# Fitting an antibody to the loops of a DUF2577 protein

This site asks a binder to satisfy several kinds of chemistry in a small space. Leucines and valines lie beside serines, exposed backbone groups and charges of both signs, many of them on loops. Covering the greasy surface also strips water from its polar neighbours, which then need new partners.

The target is a DUF2577 domain-containing protein from Bacillales, and the binder is an antibody Fv. All the complexes here are modelled, and the binding outcomes are predictions drawn from them, not measurements.

Target sequence: MHSVIAKLRGHAQDGIENTQGEFGKLLSLSPLSVKLDEDPTPLESYELSVLRSARLLQEDVGKKVALLRCNNEQYLLLGVVE

Starting Fv: VH: QVQLQESGPGLVKPSETLSLTCTVSGFSISDYNLHWVRQAPGKGLEWLGVIDFRGSTYYNTPFTSRLTISVDTSKNQFSLKLSSVTAADTAVYYCAREDNLGLGHWGQGTLVTVSS VL: EIVLTQSPDFQSVTPKEKVTITCRASQSVSSFFHWYQQKPDQSPKLLIKHASTLQSGIPSRFSGSGSGTDFTLTINSLEAEDAATYYCQQSLYKPLTFGQGTKLEIK

The two are predicted to dock like this:
Amino acid sequence: MHSVIAKLRGHAQDGIENTQGEFGKLLSLSPLSVKLDEDPTPLESYELSVLRSARLLQEDVGKKVALLRCNNEQYLLLGVVE
Amino acid sequence: QVQLQESGPGLVKPSETLSLTCTVSGFSISDYNLHWVRQAPGKGLEWLGVIDFRGSTYYNTPFTSRLTISVDTSKNQFSLKLSSVTAADTAVYYCAREDNLGLGHWGQGTLVTVSS
Amino acid sequence: EIVLTQSPDFQSVTPKEKVTITCRASQSVSSFFHWYQQKPDQSPKLLIKHASTLQSGIPSRFSGSGSGTDFTLTINSLEAEDAATYYCQQSLYKPLTFGQGTKLEIK
């Protein structure tokens, strides 16, 4: 009984962490880099895709951004939220 | 070891098209904004334009009708074409990579002379 | 277009002395502002980004300050190798623009 419940709880936890919204700081446009609020290591350009409709301007460097975490350590940058 | 190097003809006749290529190594051009800057002999730096990491181009106002900047991702190269040149277009031409808003890496520069 | 005006155009300086170069923008560029050094027959080299961030490999005698319209590059103890032309540049608005340059020579 306890072993089955622990295994089920672990699978539910993994599912929750696979897809979620994230916030971060736009560090650079060239190259594209974002620091997530909860991660000390910045995301690099190969980990990021930019939503085509997202308007990113030079003046937005340093501003808060929103992202979606996708599978395989990939993130979709949605845009500036400030 | 980030490197940029300009190449192309050093002499161009008036009214023709100046064509330069910047060959890069140590980075992927699809990740960076890439600039062209020129310097007439004995003069200051003049920004010509940029192609950003999304492929959008922006040109300095005097050049909007004459300048084309393009990329060839498969060759890791980007190019400049300037049509209808005159003696006023004689300059050293630099390609540069933008590193978080500043132009952090530059080519050696290539002198292009416009003369009959 | 943002016009950047440097002062002075030319300066002859004794080694070990402090050098100050100023740049004024025709309208505010916030801190989207950079300094370059160019030695004869060489490409420009980025010294300072974002008004005050010293680039890797640049000696600590170089510093930058300012925001908005008034910016300063300081060399606290001039070395002979610092003889060069210095350019300011703004990157907030397109077209990107450079100052006219300040030529620094050693007495």

Binder residues are marked VH or VL, and unmarked residues belong to the target. Numbering runs sequentially along each chain and follows no antibody scheme. Each round modifies the running best, initially the starting Fv.

## Round 1: VH N33Y / VL Y93K

VH N33, in CDR-H1, rests against S30 and hydrogen-bonds to it through its own backbone. VL Y93, in CDR-L3, has no lasting target contact. Compared with the starting Fv, the binder carrying both changes shows a predicted gain in affinity, and it becomes the running best.

VH Y33 keeps the S30 contacts and adds L29, VL K93 grazes Q58 and E59, and VL K94 now packs against Q58. Covering a leucine with an aromatic ring plausibly helps, but neither change can be credited alone.

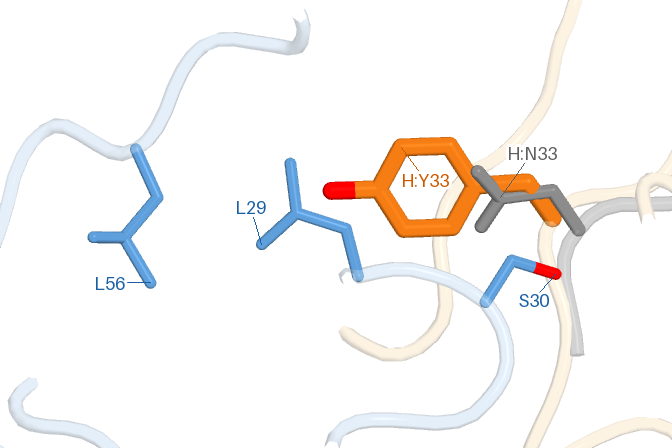
VH N33Y beside target L29, S30 and L56, with the old side chain gray, the new one orange and target residues blue. Dashes in these pictures mark polar contacts in a single prediction; the text follows the consensus of the predictions, so the two can differ.

## Round 2: VH E98Q

VH E98, in CDR-H3, also lies against S30 and bonds to it through its main chain. Under VH E98Q, computed affinity moves sharply downward.

The variant cannot be placed reliably on the target. Since glutamine nearly preserves the shape, I suspect the carboxylate matters, perhaps for organizing the loop.

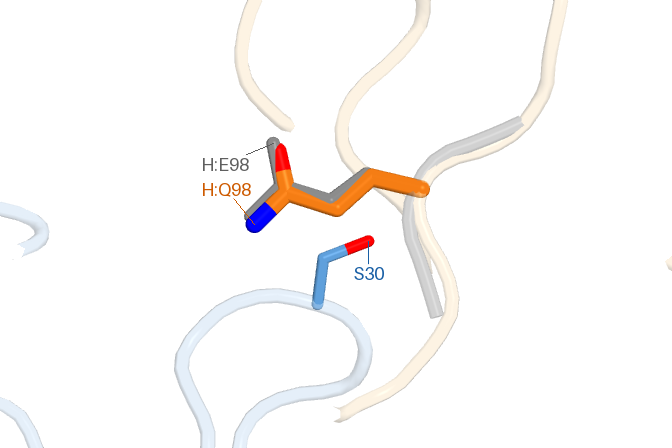
VH E98Q near target S30, with the variant laid onto the earlier pose.

## Round 3: VH R54K

VH R54, in CDR-H2, hydrogen-bonds to the backbone of L51 and A54. Introducing lysine greatly decreases predicted affinity.

No dependable binding geometry emerges. Positive charge alone seems insufficient, possibly because lysine lacks arginine's broad array of hydrogen-bond donors.

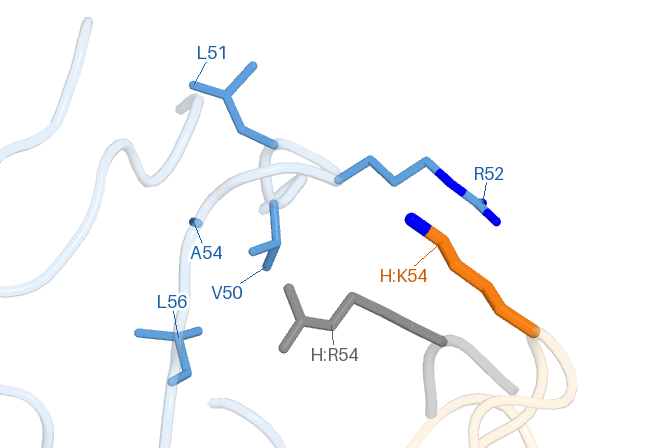
VH R54K superposed on the earlier pose, near target L51, R52 and A54.

## Round 4: VL K94L

VL K94 lies against Q58 from CDR-L3. For the leucine variant, modelled affinity declines steeply.

The complex is too uncertain to read contacts from. A branched hydrocarbon may be a poor neighbour for the glutamine's polar amide.

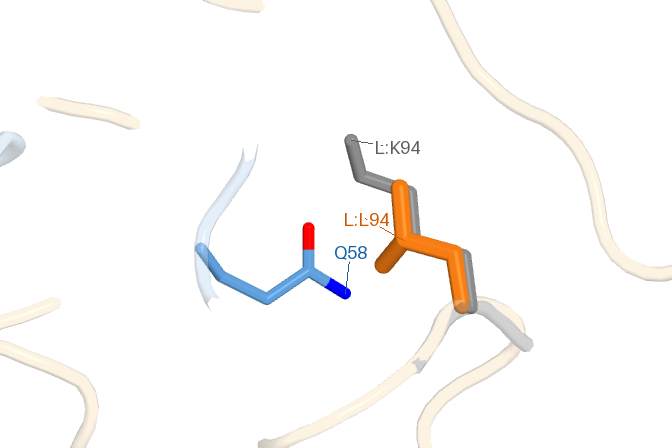
VL K94L beside target Q58, with the variant placed on the earlier pose.

## Round 5: VH L101Y

VH L101, in CDR-H3, nestles against Q58 and V61. Put tyrosine there and what you get is a large decline in predicted binding.

The model settles on no trustworthy arrangement. My guess is that a long, rigid ring fits badly in the space leucine occupies.

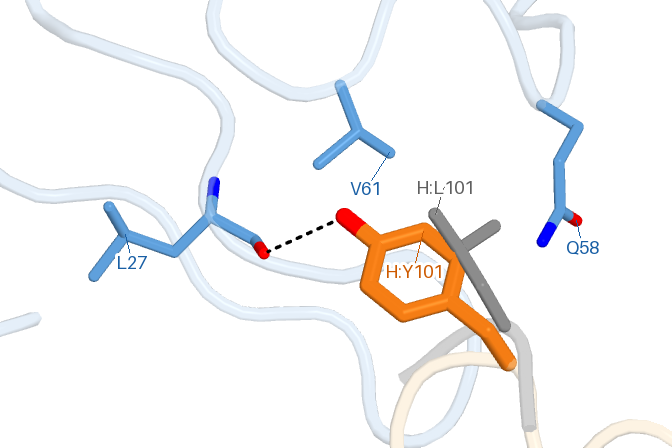
VH L101Y with target L27, Q58 and V61.

## Round 6: VL F32I

VL F32, in CDR-L1, leans on E59. After the change to isoleucine, the binder is expected to hold the target far more loosely than the running best does.

VL I32 makes no persistent contact with the target. The shorter, branched side chain probably cannot span the gap that the ring does.

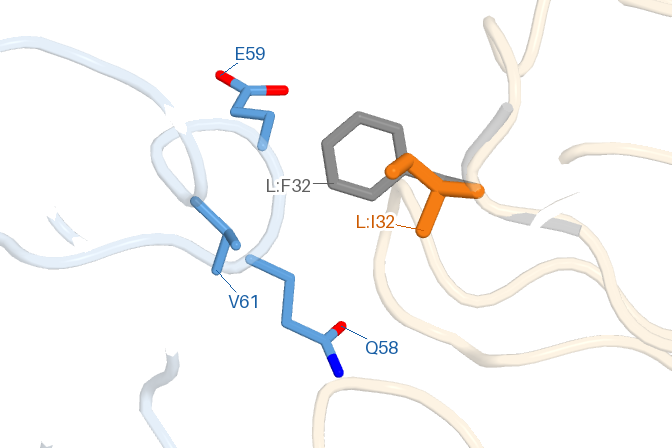
VL F32I with target Q58, E59 and V61.

## Round 7: VH S56D

VH S56 sits in CDR-H2 without a regular partner on the target. Compared with the running best, the binder carrying aspartate shows a gain in computed affinity, and the change is carried forward.

VH D56 forms a salt bridge with R52. The likely benefit is a complementary charge at a position with no existing contact to sacrifice.

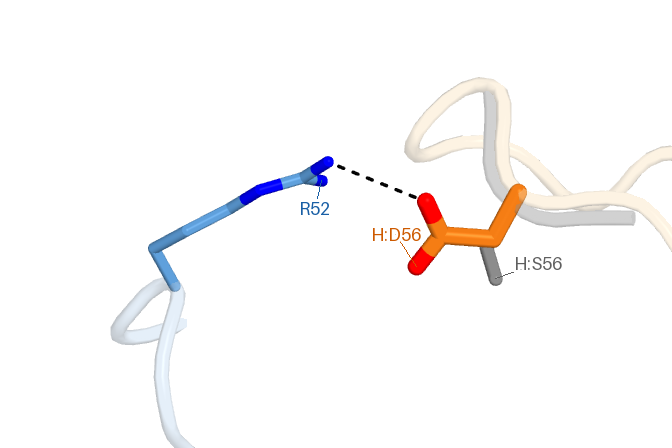
VH S56D beside target R52.

## Round 8: VH Y33I / VH R54Y

VH Y33 covers L29 and S30. VH R54 bonds to the backbone of A54 and, through its own backbone, to R52, whose like charge is close by. Under this pair of changes, predicted affinity moves downward.

VH I33 retains the tyrosine's contacts. VH Y54 spreads over V50, R52, R55 and L56, keeping the R52 bond and trading the A54 bond for backbone partners at R55 and L56. These broader contacts do not explain the decline, and either change could be responsible.

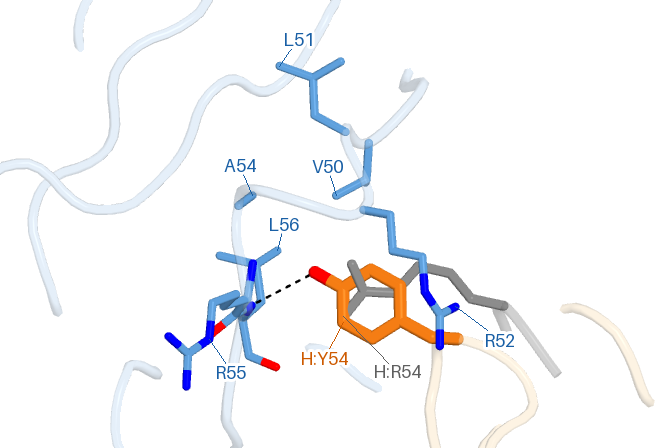
VH R54Y among target V50, R52, A54, R55 and L56.

## Round 9: VL K94N

In the running best, VL K94 now only brushes Q58. Introducing asparagine increases modelled affinity, so this variant becomes the running best.

VL N94 touches Q58 just as lightly, so its contacts offer no explanation. Given the leucine result, a small polar residue may simply suit this edge of the interface.

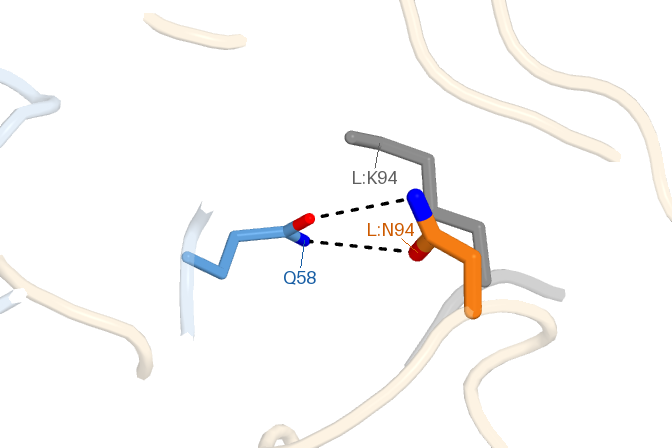
VL K94N beside target Q58.

## Round 10: VH L101Y / VL N94L

VH L101 sits against Q58 and V61, while VL N94 skims Q58. For the double variant, predicted affinity declines heavily.

There is no reliable complex to inspect. Each incoming residue has already fared badly alone, so both may contribute.

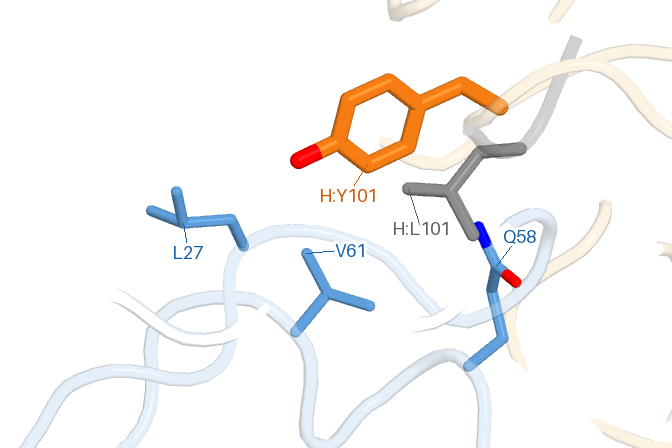
The VH L101Y part of the pair, with target L27, Q58 and V61.

## Round 11: VH L101Y

The leucine against Q58 and V61 is replaced alone again, now with VH D56 and VL N94 present. Make this change and you get a steep drop in computed binding.

This time the contacts are readable. VH Y101 keeps V61 but loses Q58, and VH N100 loses its hydrogen bond to the L27 backbone, although VL F32 picks up V61. The larger ring probably pushes CDR-H3 out of register.

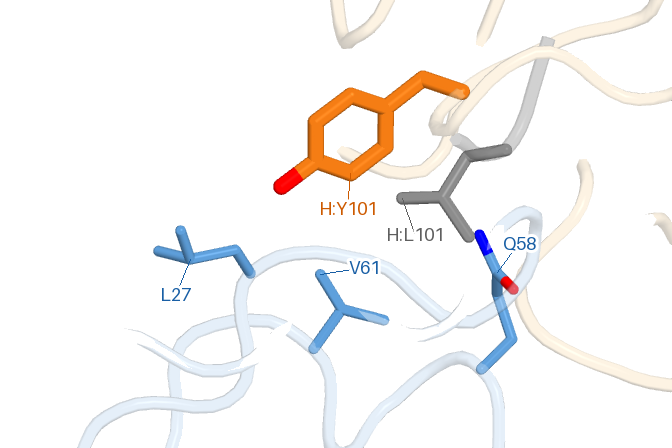
VH L101Y near target L27, Q58 and V61.

## Round 12: VH F53H

VH F53, in CDR-H2, covers a hydrophobic patch formed by L29, L32 and V50. With histidine there, the binder is predicted to grip more loosely than the running best.

VH H53 makes only glancing contact with L29. A smaller, more polar ring is presumably a poorer cover for these aliphatic side chains.

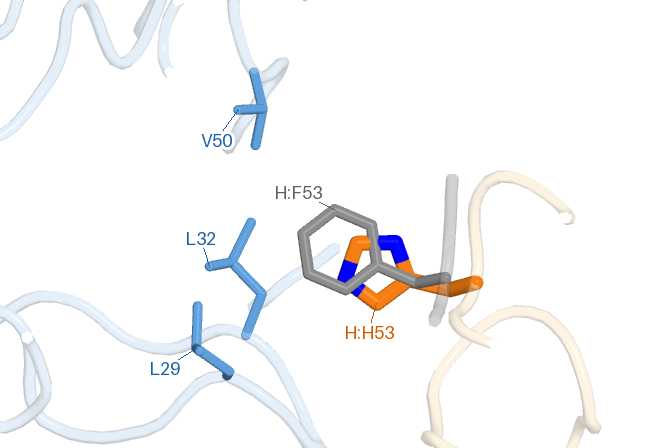
VH F53H with target L29, L32 and V50.

## Round 13: VH Y33K

VH Y33 packs against L29 and S30, with its backbone bonded to the serine. Relative to the running best, the lysine variant shows a large loss of predicted affinity.

VH K33 preserves those contacts, and the backbone of VL S91 gains a bond to Q58. However, VH F53 leaves L29, and VL K93 loses the salt bridge it makes with E59 in the running best. A charge beside the hydrophobic patch may unsettle the wider interface.

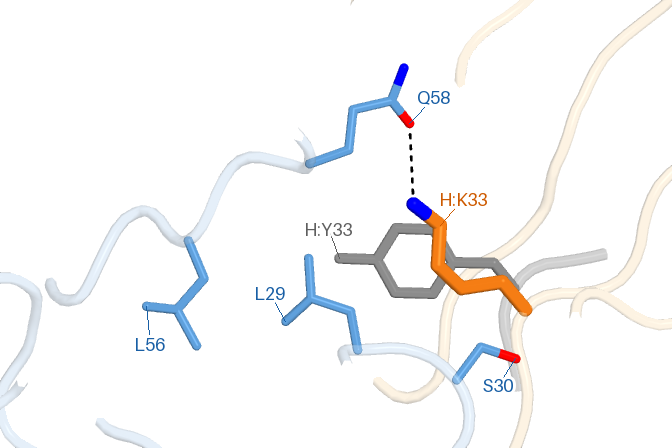
VH Y33K among target L29, S30, L56 and Q58.

## Round 14: VH E98L / VL L92W

VH E98 engages S30, and VL L92, in CDR-L3, rests on E59. Under these two changes, modelled affinity falls a long way.

Both new residues keep the old contacts, VH L98 adds Q58, and VH Y33 bonds to the L56 backbone. Meanwhile VH F53 loses L29, VH N100 loses its L27 bond, and VH L101 loses Q58. That disruption probably outweighs the additions, though I cannot assign it to one change.

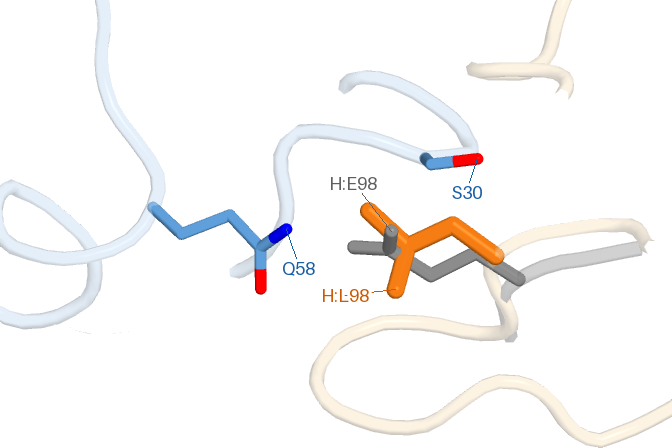
VH E98L with target S30 and Q58.

## Round 15: VH Y32R / VH F53Y

VH Y32, in CDR-H1, lies over S30 and P31, while VH F53 covers L29, L32 and V50. Introducing both changes cuts predicted affinity severely.

No convincing pose results. Losing a ring against proline could be costly, as could pushing a hydroxyl into the greasy patch, but this round cannot separate them.

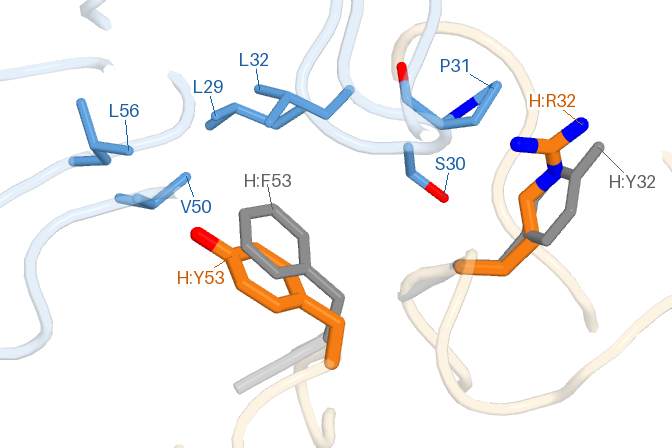
VH Y32R / VH F53Y laid onto the earlier pose, near target L29, S30, P31, L32 and V50.

## Round 16: VH R54T / VH L101Y

VH R54 bonds to the A54 backbone, and VH L101 contacts Q58 and V61. For this variant, computed affinity declines sharply.

Its placement on the target is unresolved. Threonine is probably too short to stand in for arginine, but the tyrosine alone is enough for a large predicted loss.

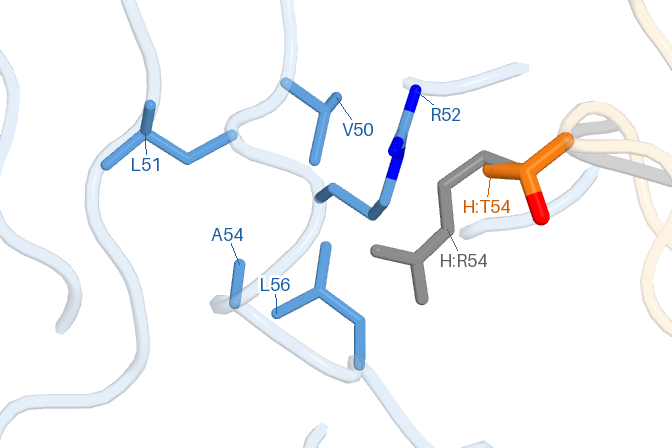
VH R54T near target L51, R52 and A54.

## Round 17: VL L92Y

VL L92 presses against E59. Swap in tyrosine and what you get is a decline in predicted binding.

VL Y92 still meets E59 and VL F32 gains V61, but the salt bridge from VL K93 to E59 disappears. Extra bulk may interfere with that neighbouring charge pair.

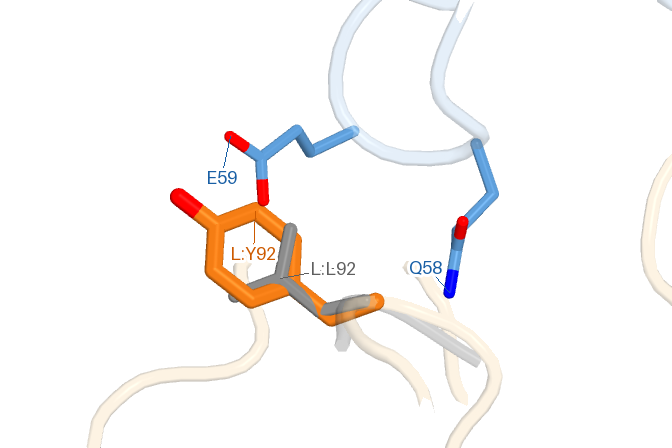
VL L92Y with target Q58 and E59.

## Round 18: VH E98M

Methionine replaces VH E98, which packs against S30 and bonds to it through its backbone. After this change, the binder is expected to hold on much more loosely than the running best.

The pose shifts, leaving VH M98 without a stable target contact. As with glutamine and leucine here, the result suggests a structural role for the carboxylate that the target contacts do not reveal.

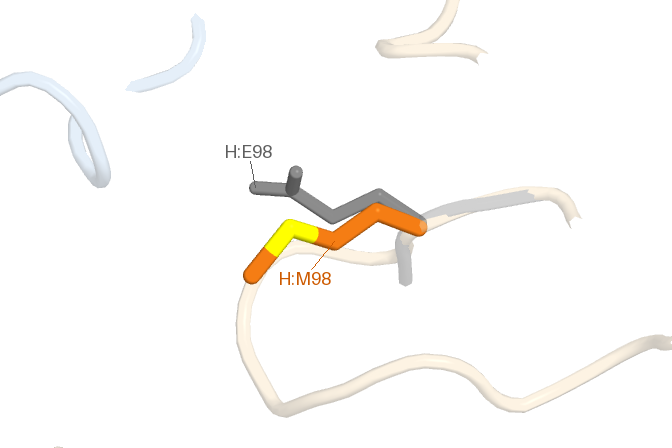
VH E98M, with the old binder laid onto the new pose.

## The best design and what the target asks for

The best design is the round 9 variant, carrying VH N33Y / VH S56D / VL Y93K / VL K94N. Its predicted binding is far better than that of the starting Fv, and its interface is modelled with confidence.

Final Fv: VH: QVQLQESGPGLVKPSETLSLTCTVSGFSISDYYLHWVRQAPGKGLEWLGVIDFRGDTYYNTPFTSRLTISVDTSKNQFSLKLSSVTAADTAVYYCAREDNLGLGHWGQGTLVTVSS VL: EIVLTQSPDFQSVTPKEKVTITCRASQSVSSFFHWYQQKPDQSPKLLIKHASTLQSGIPSRFSGSGSGTDFTLTINSLEAEDAATYYCQQSLKNPLTFGQGTKLEIK

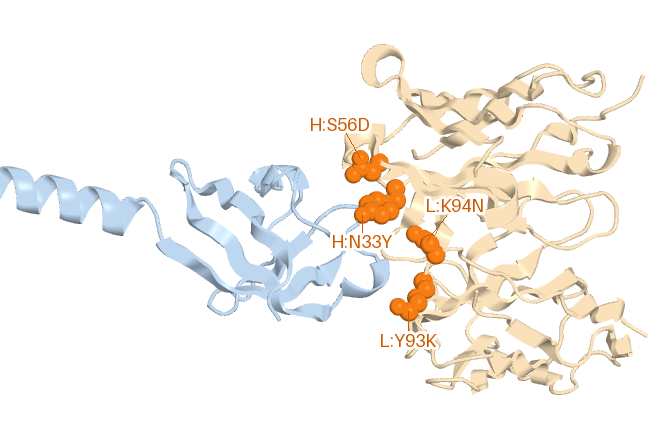
The whole final complex, with the target pale blue, the binder pale orange and side chains that differ from the start as orange spheres.

The predictions favor aromatic cover around the target's L29–L32 loop: VH Y32 over S30 and P31, VH Y33 over L29 and S30, and VH F53 on the hydrophobic patch. Hydrogen bonds appear to set the register, with the backbones of VH Y33, VH E98 and VH N100 converging on S30, VH N100 also reaching L27, and VH R54 reaching A54.

Around Q58, E59 and V61, they favor leucines at VH 101 and VL 92 and phenylalanine at VL 32, with VL K93 pairing with E59. At the margins they prefer aspartate at VH 56 and asparagine at VL 94, although neither is a firm contact in the final model, including the salt bridge to R52 seen earlier.

They argue against replacing the glutamate at VH 98 or the arginine at VH 54, even with close relatives. They also disfavor lysine at VH 33, histidine at VH 53, isoleucine at VL 32, leucine at VL 94, and large rings where the two interface leucines already fit.